A lone phenylalanine sits on a helix at our target site, in the company of a glutamate and an asparagine. The target is an HNH endonuclease from Agaricomycetes, and the binder is a nanobody. Every structure and outcome here is a computed prediction, with nothing measured at the bench.

Here is the target: MAEVESSPATIEINDALFCQHYKEVCAICGYDGREENDAFFGFDPIDREGIEAPSATINKDGDYQCKKHALTACNQCYGWKKQITRLRTQAKKAGKK

And here is the starting nanobody: EVQLLESGGGEVQPGGSLRLSCAASGFTVSSYNMSWYRQAPGKQREWVSTINTDGSTYYAESVKGRFTISRDNAKNTLYLQMSSLRAEDTAVYYCAANIRPPGSRGFYFYWGQGTLVTVKP

Computed backbone of the complex, before any changes:
């Protein structure tokens, strides 16, 4: 008898999705979140390098926060739009679509 | 409703081959990243292989060159061709689909029931 079980594949840190290993693209998990994150930040998809989050702690509200500053919305640790913009530029220079 | 049904497991001698199948319903296998995982007794479930939507394939180091992931879109089925099997490949093998449910921002792995592969010493 077929039974379907599910488990969460992603965590969310400052509006970006990552696998449980803090990677946007992770072969260990079979996860690629680039399309979802591009869309969230207002970009068309591109074959760019993935972002990675530094390891985090969970505050008492259940939100991920950066270790250096204890901030859930840290511009230095979790400035995903800026990082994605840079990686998109690098991908375009490399002829990626 | 998402359903995944593995088959093709069995007993095999070292050096042998098996092909695992995962019949999917409720979604199209080519529209999502599809993976194989395995779990040996007393161990954590470990990733084996992934085929993404663009057809790129990825393999755990322990199975590279021996296992091949593929799909047949007409049959809506994912495959794992295993060759040069070893005793350490003995495990329950699980098919997994990485799906974002409607209304959710997050992704979930949806798992089949598993099929047992035993490589006799």
């Amino acid at each position: 008898m077929a039974e379907v079980e599910s488990s969460p594949a992603t965590i969310e840190i400052n509006d970006a999705l990552f696998c449980q290993h803090y990677k946007e693209v992770c072969a260990i998990c079979g996860y690629d979140g680039r399309e979802e994150n591009d869309a969230f930040f207002g970009f068309d998809p591109i074959d760019r390098e993935g972002i990675e989050a530094p390891s985090a702690t969970i505050n008492k509200d259940g939100d991920y926060q950066c270790k250096k500053h204890a901030l859930t919305a840290c511009n230095q640790c979790y400035g995903w739009k800026k990082q994605i913009t840079r990686l998109r530029t690098q991908a375009k220079k490399a002829g990626k679509k | 409703e998402v359903q995944l049904l593995e088959s093709g497991g069995g007993e095999v001698q070292p050096g042998g081959s098996l092909r695992l199948s995962c019949a999917a319903s409720g979604f199209t296998v080519s529209s999502y990243n599809m993976s194989w995982y395995r779990q040996a007794p007393g161990k954590q479930r470990e990733w084996v292989s992934t085929i993404n939507t663009d057809g790129s394939t990825y393999y755990a180091e322990s199975v590279k060159g021996r296992f091949t992931i593929s799909r047949d879109n007409a049959k809506n089925t994912l495959y794992l061709q295993m060759s040069s099997l070893r005793a350490e490949d003995t495990a329950v093998y699980y098919c997994a689909a990485n799906i974002r449910p409607p209304g959710s921002r997050g992704f979930y792995f949806y798992w089949g029931q598993g099929t047992l592969v035993t490589v006799k010493p």

We number residues sequentially along each chain, without an antibody scheme. In the starting model, the binder's Phe107, Phe109 and Trp111 pair their backbones with the target's Ala9, Ser7 and Glu5, like neighbouring strands in a sheet. Arg105 of CDR3 lies against that helical phenylalanine, Phe40, while framework Trp47 rests on the target's loop at Ile28. Each variant is built on the best design so far, the current lead, and compared with it.

We begin with N33H+R105Y+F107W, which is expected to reduce affinity sharply. In the lead, CDR1's Asn33 grazes target Gly30, Arg105 pairs with target Glu12 and Glu36, and Phe107 lies against target Thr10 and Tyr31. The variant cannot be placed reliably on the target, and we cannot divide the blame among its substitutions.

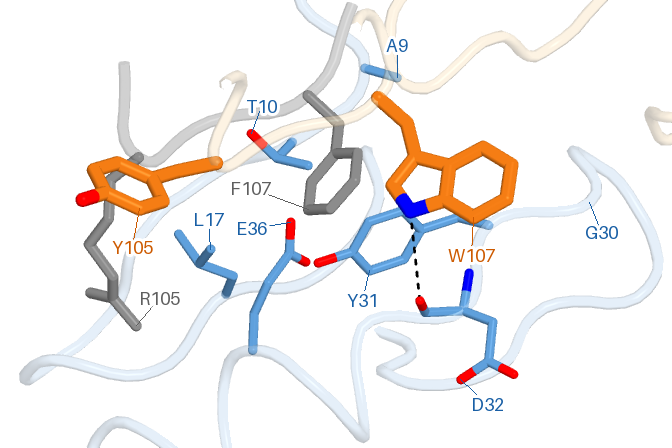
F107W and R105Y, with old side chains in gray, new ones in orange, and target residues including Thr10, Tyr31 and Glu36 in blue. Here and below, any dashes link polar atoms that lie close in one sampled model; the text goes by what most predictions agree on, which may be fewer bonds.

R105H, on its own, is expected to reduce affinity. Besides its salt bridges, the arginine hydrogen-bonds to the target's Asn37 and Asp15 backbone, and leans on Leu17 and Phe40. Histidine yields no dependable pose. Shorter and mostly uncharged, it probably cannot span those partners.

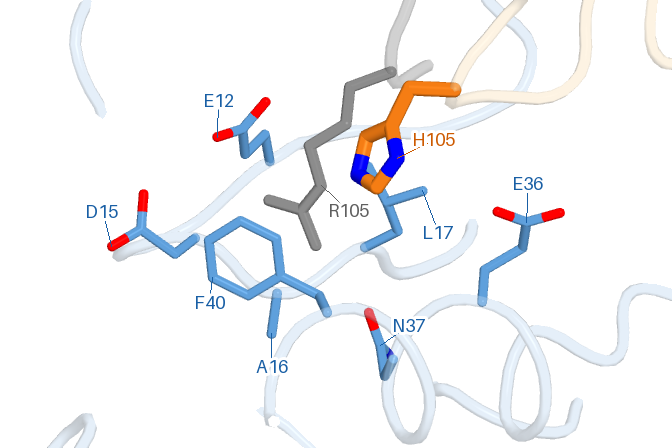
R105H among target Glu12, Asp15, Glu36 and Phe40.

Next door in CDR3, G106S is also expected to reduce affinity. The glycine only brushes the target's Thr10 and Leu17, and the serine variant's placement is uncertain, so contacts explain little. Perhaps the loop needs a backbone shape that glycine adopts most easily.

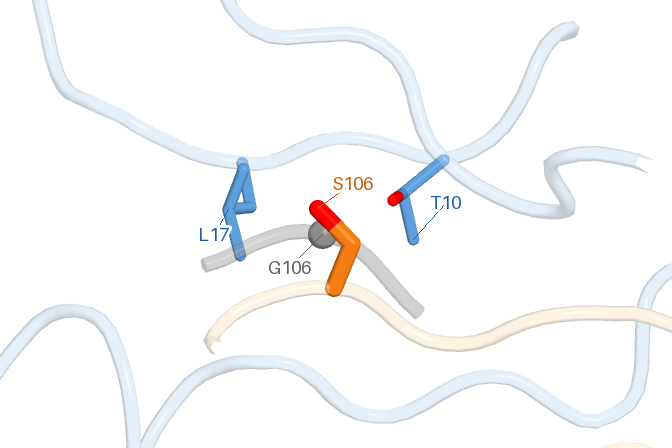
G106S beside target Thr10 and Leu17.

With R105Y alone, we expect a large reduction in affinity. No convincing complex emerges, plausibly because a neutral ring cannot replace arginine's charge between target Glu12 and Glu36. This substitution would therefore have been enough to sink our first variant, which leaves its companions there unjudged.

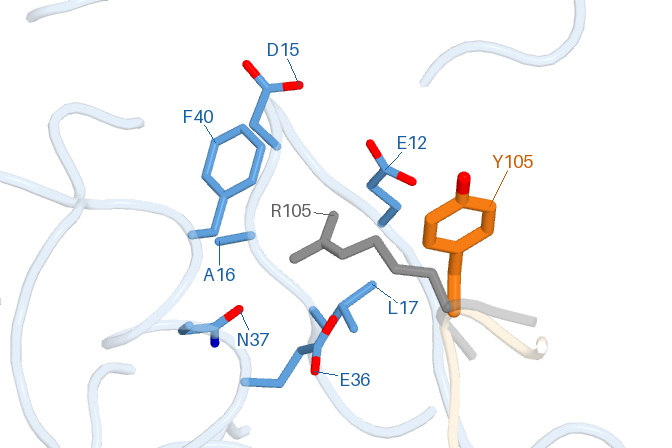
R105Y with target Glu12, Leu17, Glu36 and Phe40.

R105V is expected to reduce affinity severely. Valine is hydrophobic, like the target's Leu17 and Phe40, but has neither the reach nor the polar tip that arginine offers the glutamates. That mismatch may be why the binder finds no settled position.

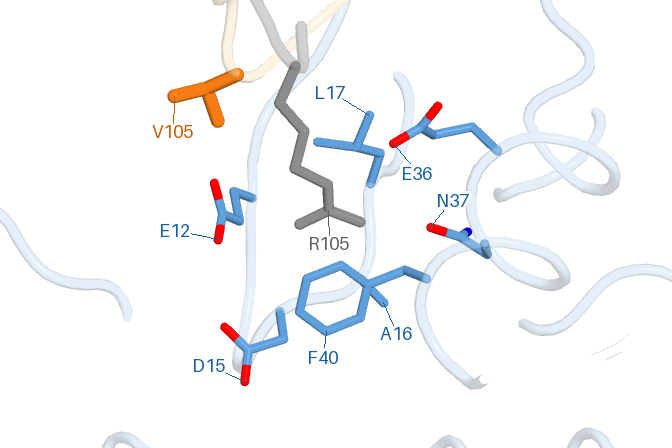
R105V laid onto the lead's pose, near target Glu12, Leu17 and Glu36.

For F107P, the prediction is a steep reduction in affinity. The binder's Phe107 uses its backbone to hydrogen-bond with target Ala9 and Thr10. Proline lacks an amide hydrogen and constrains the chain, so it likely disrupts this pairing, though we have no trustworthy pose to inspect.

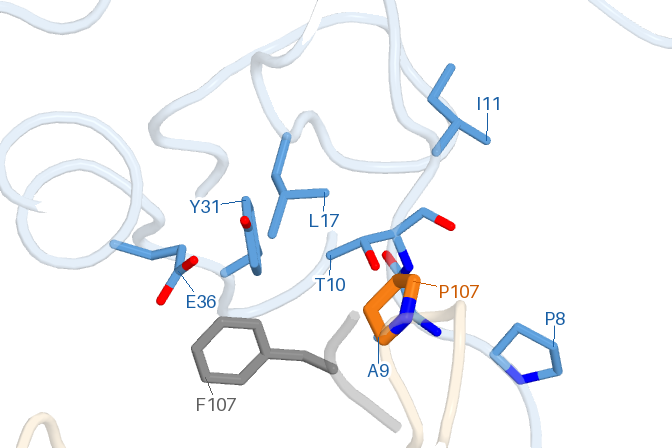
F107P laid onto the lead's pose, alongside target Ala9, Thr10 and Tyr31.

G106T is expected to reduce affinity. A branched side chain replaces the glycine that skims target Thr10 and Leu17, and the binding arrangement becomes doubtful. As with serine, limited room or a strained turn could be responsible.

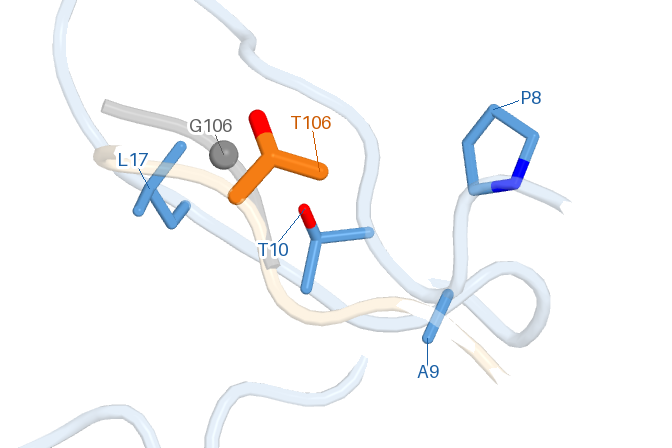
G106T near target Pro8, Ala9, Thr10 and Leu17.

F107S is expected to enhance affinity. Serine gives up the ring's packing against target Thr10 and Tyr31, yet keeps the backbone bonds to Ala9 and Thr10. This suggests that the backbone is the essential part of this position, although the contacts do not explain the gain itself. The Ser107 variant becomes the current lead.

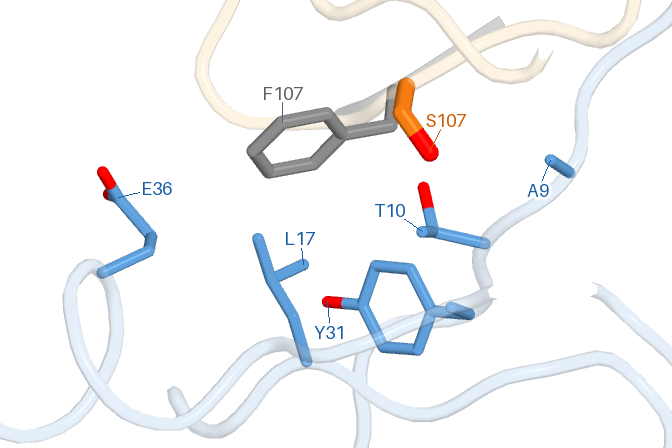
F107S with target Ala9, Thr10 and Tyr31.

On that background, R105I is expected to reduce affinity greatly. The lead's arginine still bridges target Glu12 and Glu36 and bonds to the Asp15 backbone. Isoleucine can form none of those polar interactions, a likely reason that it, like valine, gives no credible pose.

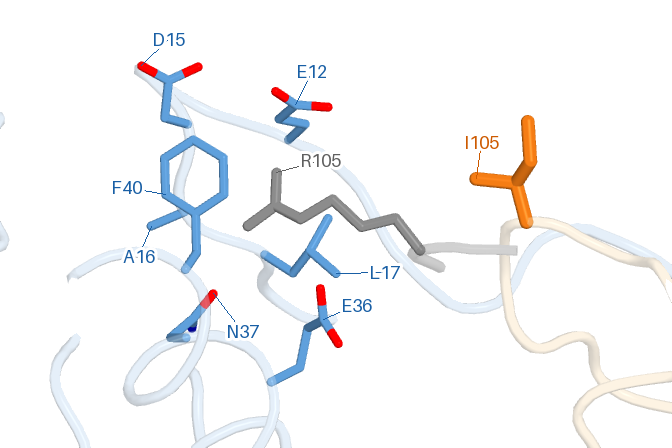
R105I laid onto the lead's pose, among target Glu12, Asp15 and Glu36.

Y108N should leave predicted affinity about where it is. The binder's Tyr108 covers target Ser7 and Pro8, whereas the smaller asparagine meets only Ser7. The Pro8 contact appears dispensable, but with nothing gained, the lead keeps its tyrosine.

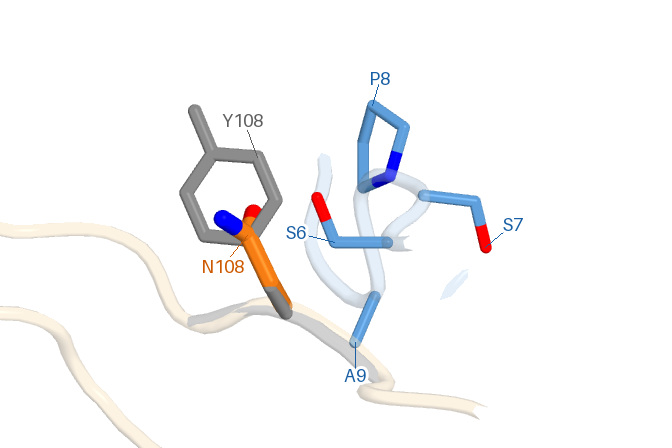
Y108N beside target Ser7 and Pro8.

A large reduction in affinity is expected from T50Y+G106L+Y110I. In the lead, CDR2's Thr50 bonds to the backbone of target Ala27, Gly106 sits lightly by target Thr10 and Leu17, and Tyr110 lies over target Val4 and Ser6. The variant has no reliable pose. Earlier results make the loss of glycine a suspect, but any of these substitutions could contribute.

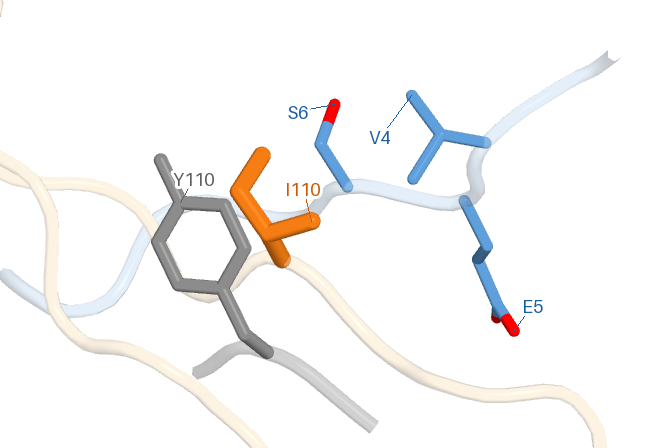
Y110I with target Val4, Glu5 and Ser6.

With Y108M, affinity is expected to stay essentially unchanged. Methionine preserves the contacts with target Ser7 and Pro8 and also reaches Ser6. Neither trimming nor extending the packing here seems to matter much, and Tyr108 stays.

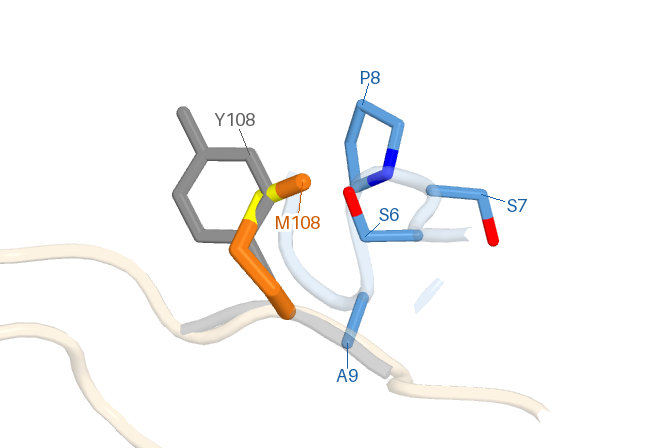
Y108M along target Ser6, Ser7 and Pro8.

In CDR1, N33P is expected to enhance affinity greatly. Asparagine both touches target Gly30 and hydrogen-bonds to its backbone, while proline retains only the packing. Losing a hydrogen bond hardly explains a gain. One interpretation is that proline's rigid ring holds the binder in a shape that fits this target loop, where glycine allows a close approach. Pro33 joins Ser107 in the current lead.

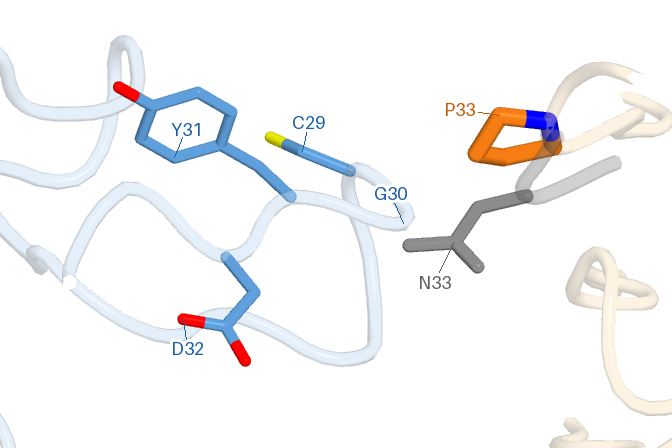
N33P facing the target loop from Cys29 to Asp32.

At the same position, P33I is expected to reduce affinity sharply. Where proline sits against target Gly30, isoleucine only skims Cys29 through Asp32. The binder's Thr50 and Asn98 lose their bonds to the target backbone at Ile28 and Cys29, respectively, and Cys29 exchanges its contact with binder Phe109 for Trp47 and Thr50. The loop appears to sit differently, so hydrophobicity alone seems no substitute for proline's shape.

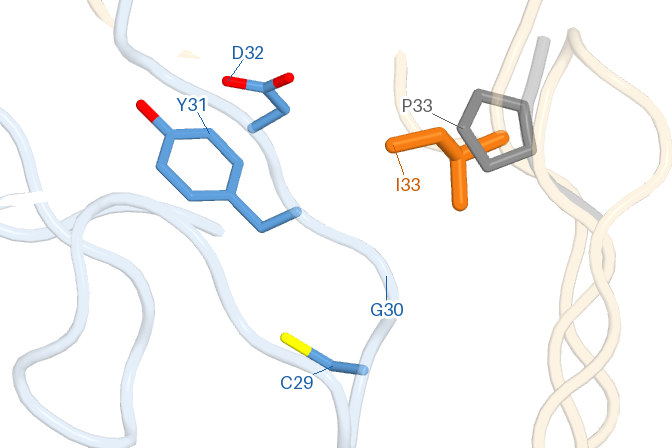
P33I with target Cys29, Gly30, Tyr31 and Asp32.

For N98L+S107L+F109P, all in CDR3, we expect heavily reduced affinity. In the lead, Asn98 bonds to the backbone of target Cys29, Ser107 pairs with target Ala9 and Thr10, and Phe109 pairs with target Ser7 while touching Ala9 and Cys29. The variant cannot be positioned with confidence. Proline at 109 could break the strand pairing, although it is not tested alone.

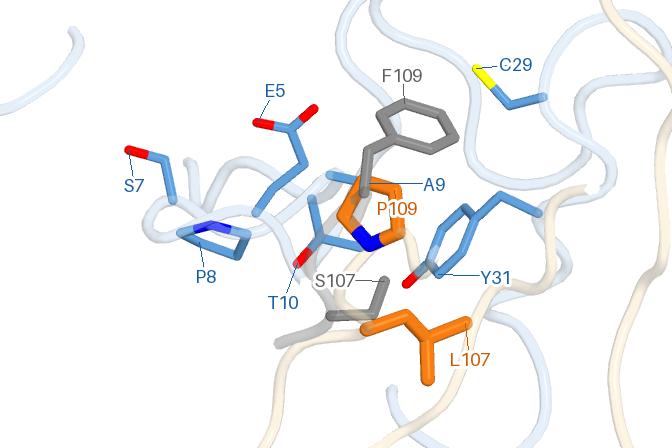
F109P and S107L near target Ser7, Ala9, Thr10 and Cys29.

D54S+N98L+S107Y is expected to enhance affinity. Leu98 trades the bond to target Cys29 for packing against Tyr31. Tyr107 keeps the backbone pairing with target Ala9 and Thr10 and adds contact with Thr10 and Tyr31. Position 54, in CDR2, has no lasting contact either way, and binder Arg105 loses its bond to target Asn37. Better coverage of Tyr31 is a plausible explanation, but the credit belongs to the combination, and all three substitutions enter the current lead.

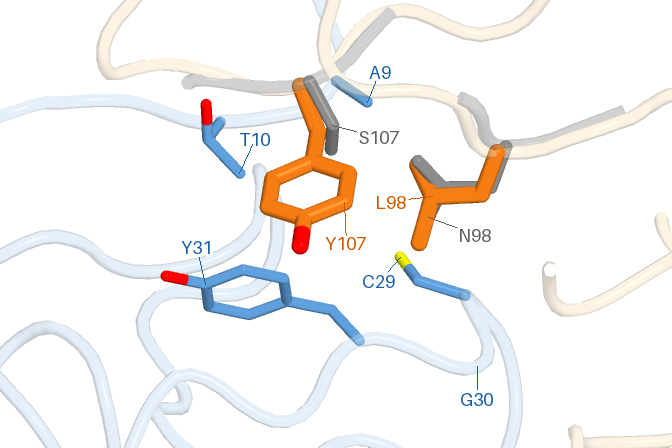
S107Y and N98L around target Thr10, Cys29 and Tyr31.

P33N+L98T+Y107L is expected to reduce affinity by a wide margin. Asn33 bonds to the backbone of target Asp32 in place of proline's contact with Gly30, and Thr98 scarcely reaches target Tyr31. Leu107 adds packing with target Leu17 and Glu36 but loses its backbone-to-backbone bond with Thr10. Meanwhile, the binder's Trp47 and Thr50 release target Ile28, Trp47 moves onto Ala27 and Gly30, and binder Tyr37 bonds to Cys29. These new contacts apparently fail to compensate for a displaced loop.

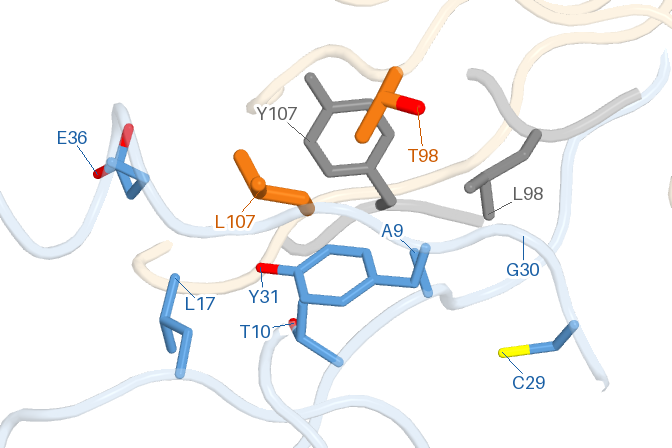
Y107L and L98T with target Thr10, Leu17, Tyr31 and Glu36.

Reduced affinity is the expectation for R105W. Tryptophan still lies against target Leu17 but forfeits the salt bridges, the Asp15 bond and the Phe40 contact. The strand pairing also frays, between binder Tyr107 and target Thr10 and between binder Phe109 and target Ser7. Fresh contacts between the two chains' N-termini do not seem to make up the difference.

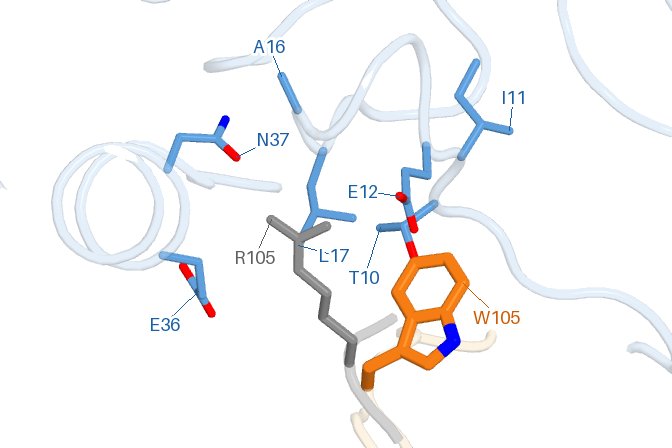
R105W among target Glu12, Leu17, Glu36 and Asn37.

P33E+L98I+Y110F is expected to reduce affinity steeply. Glu33 only grazes the target loop around Gly30, and Ile98 leaves target Tyr31 for a faint contact with Ala9. The binder's Trp47 and Thr50 lose their bonds to target Ile28, and Phe109 comes off target Cys29. Since Phe110 preserves the packing with target Val4 and Ser6, positions 33 and 98 are the likelier causes.

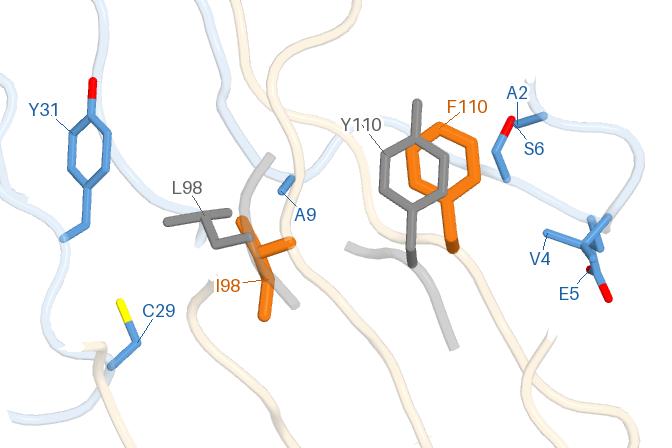
Y110F and L98I with target Val4, Ser6, Ala9 and Tyr31.

The best design overall thus carries N33P+D54S+N98L+F107Y relative to the start. Its interface is modelled with confidence, and its expected affinity is greatly enhanced.

Here is its sequence: EVQLLESGGGEVQPGGSLRLSCAASGFTVSSYPMSWYRQAPGKQREWVSTINTSGSTYYAESVKGRFTISRDNAKNTLYLQMSSLRAEDTAVYYCAALIRPPGSRGYYFYWGQGTLVTVKP

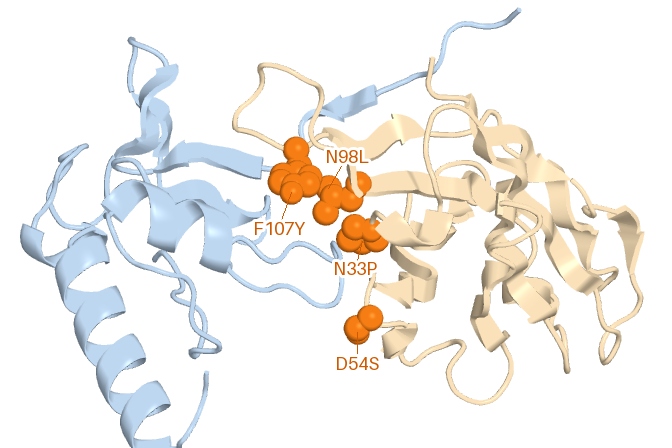
The whole final complex, with the target in pale blue, the binder in pale orange, and side chains that differ from the start as orange spheres.

So what does this target want from a binder? The predictions favor arginine at 105, long enough to lie across the target's Leu17 and Phe40 and charged to meet Glu12 and Glu36. Every replacement tried does worse, as does every replacement of the neighbouring Gly106.

They also favor backbone pairing from binder positions 107, 109 and 111 to the target's N-terminal stretch, so avoid proline at 107, and probably at 109. The best design has aromatic side chains all along this segment, although serine also serves at 107, and 108 accepts asparagine or methionine.

At the target's loop from Ile28 to Tyr31, the predictions favor proline at binder position 33 against Gly30, with Trp47 and Thr50 holding the Ile28 backbone. Leu98 and Tyr107 against the target's Tyr31 are supported as part of a combination. Avoid substitutions that pull this loop from its seat, even when they offer new contacts in exchange.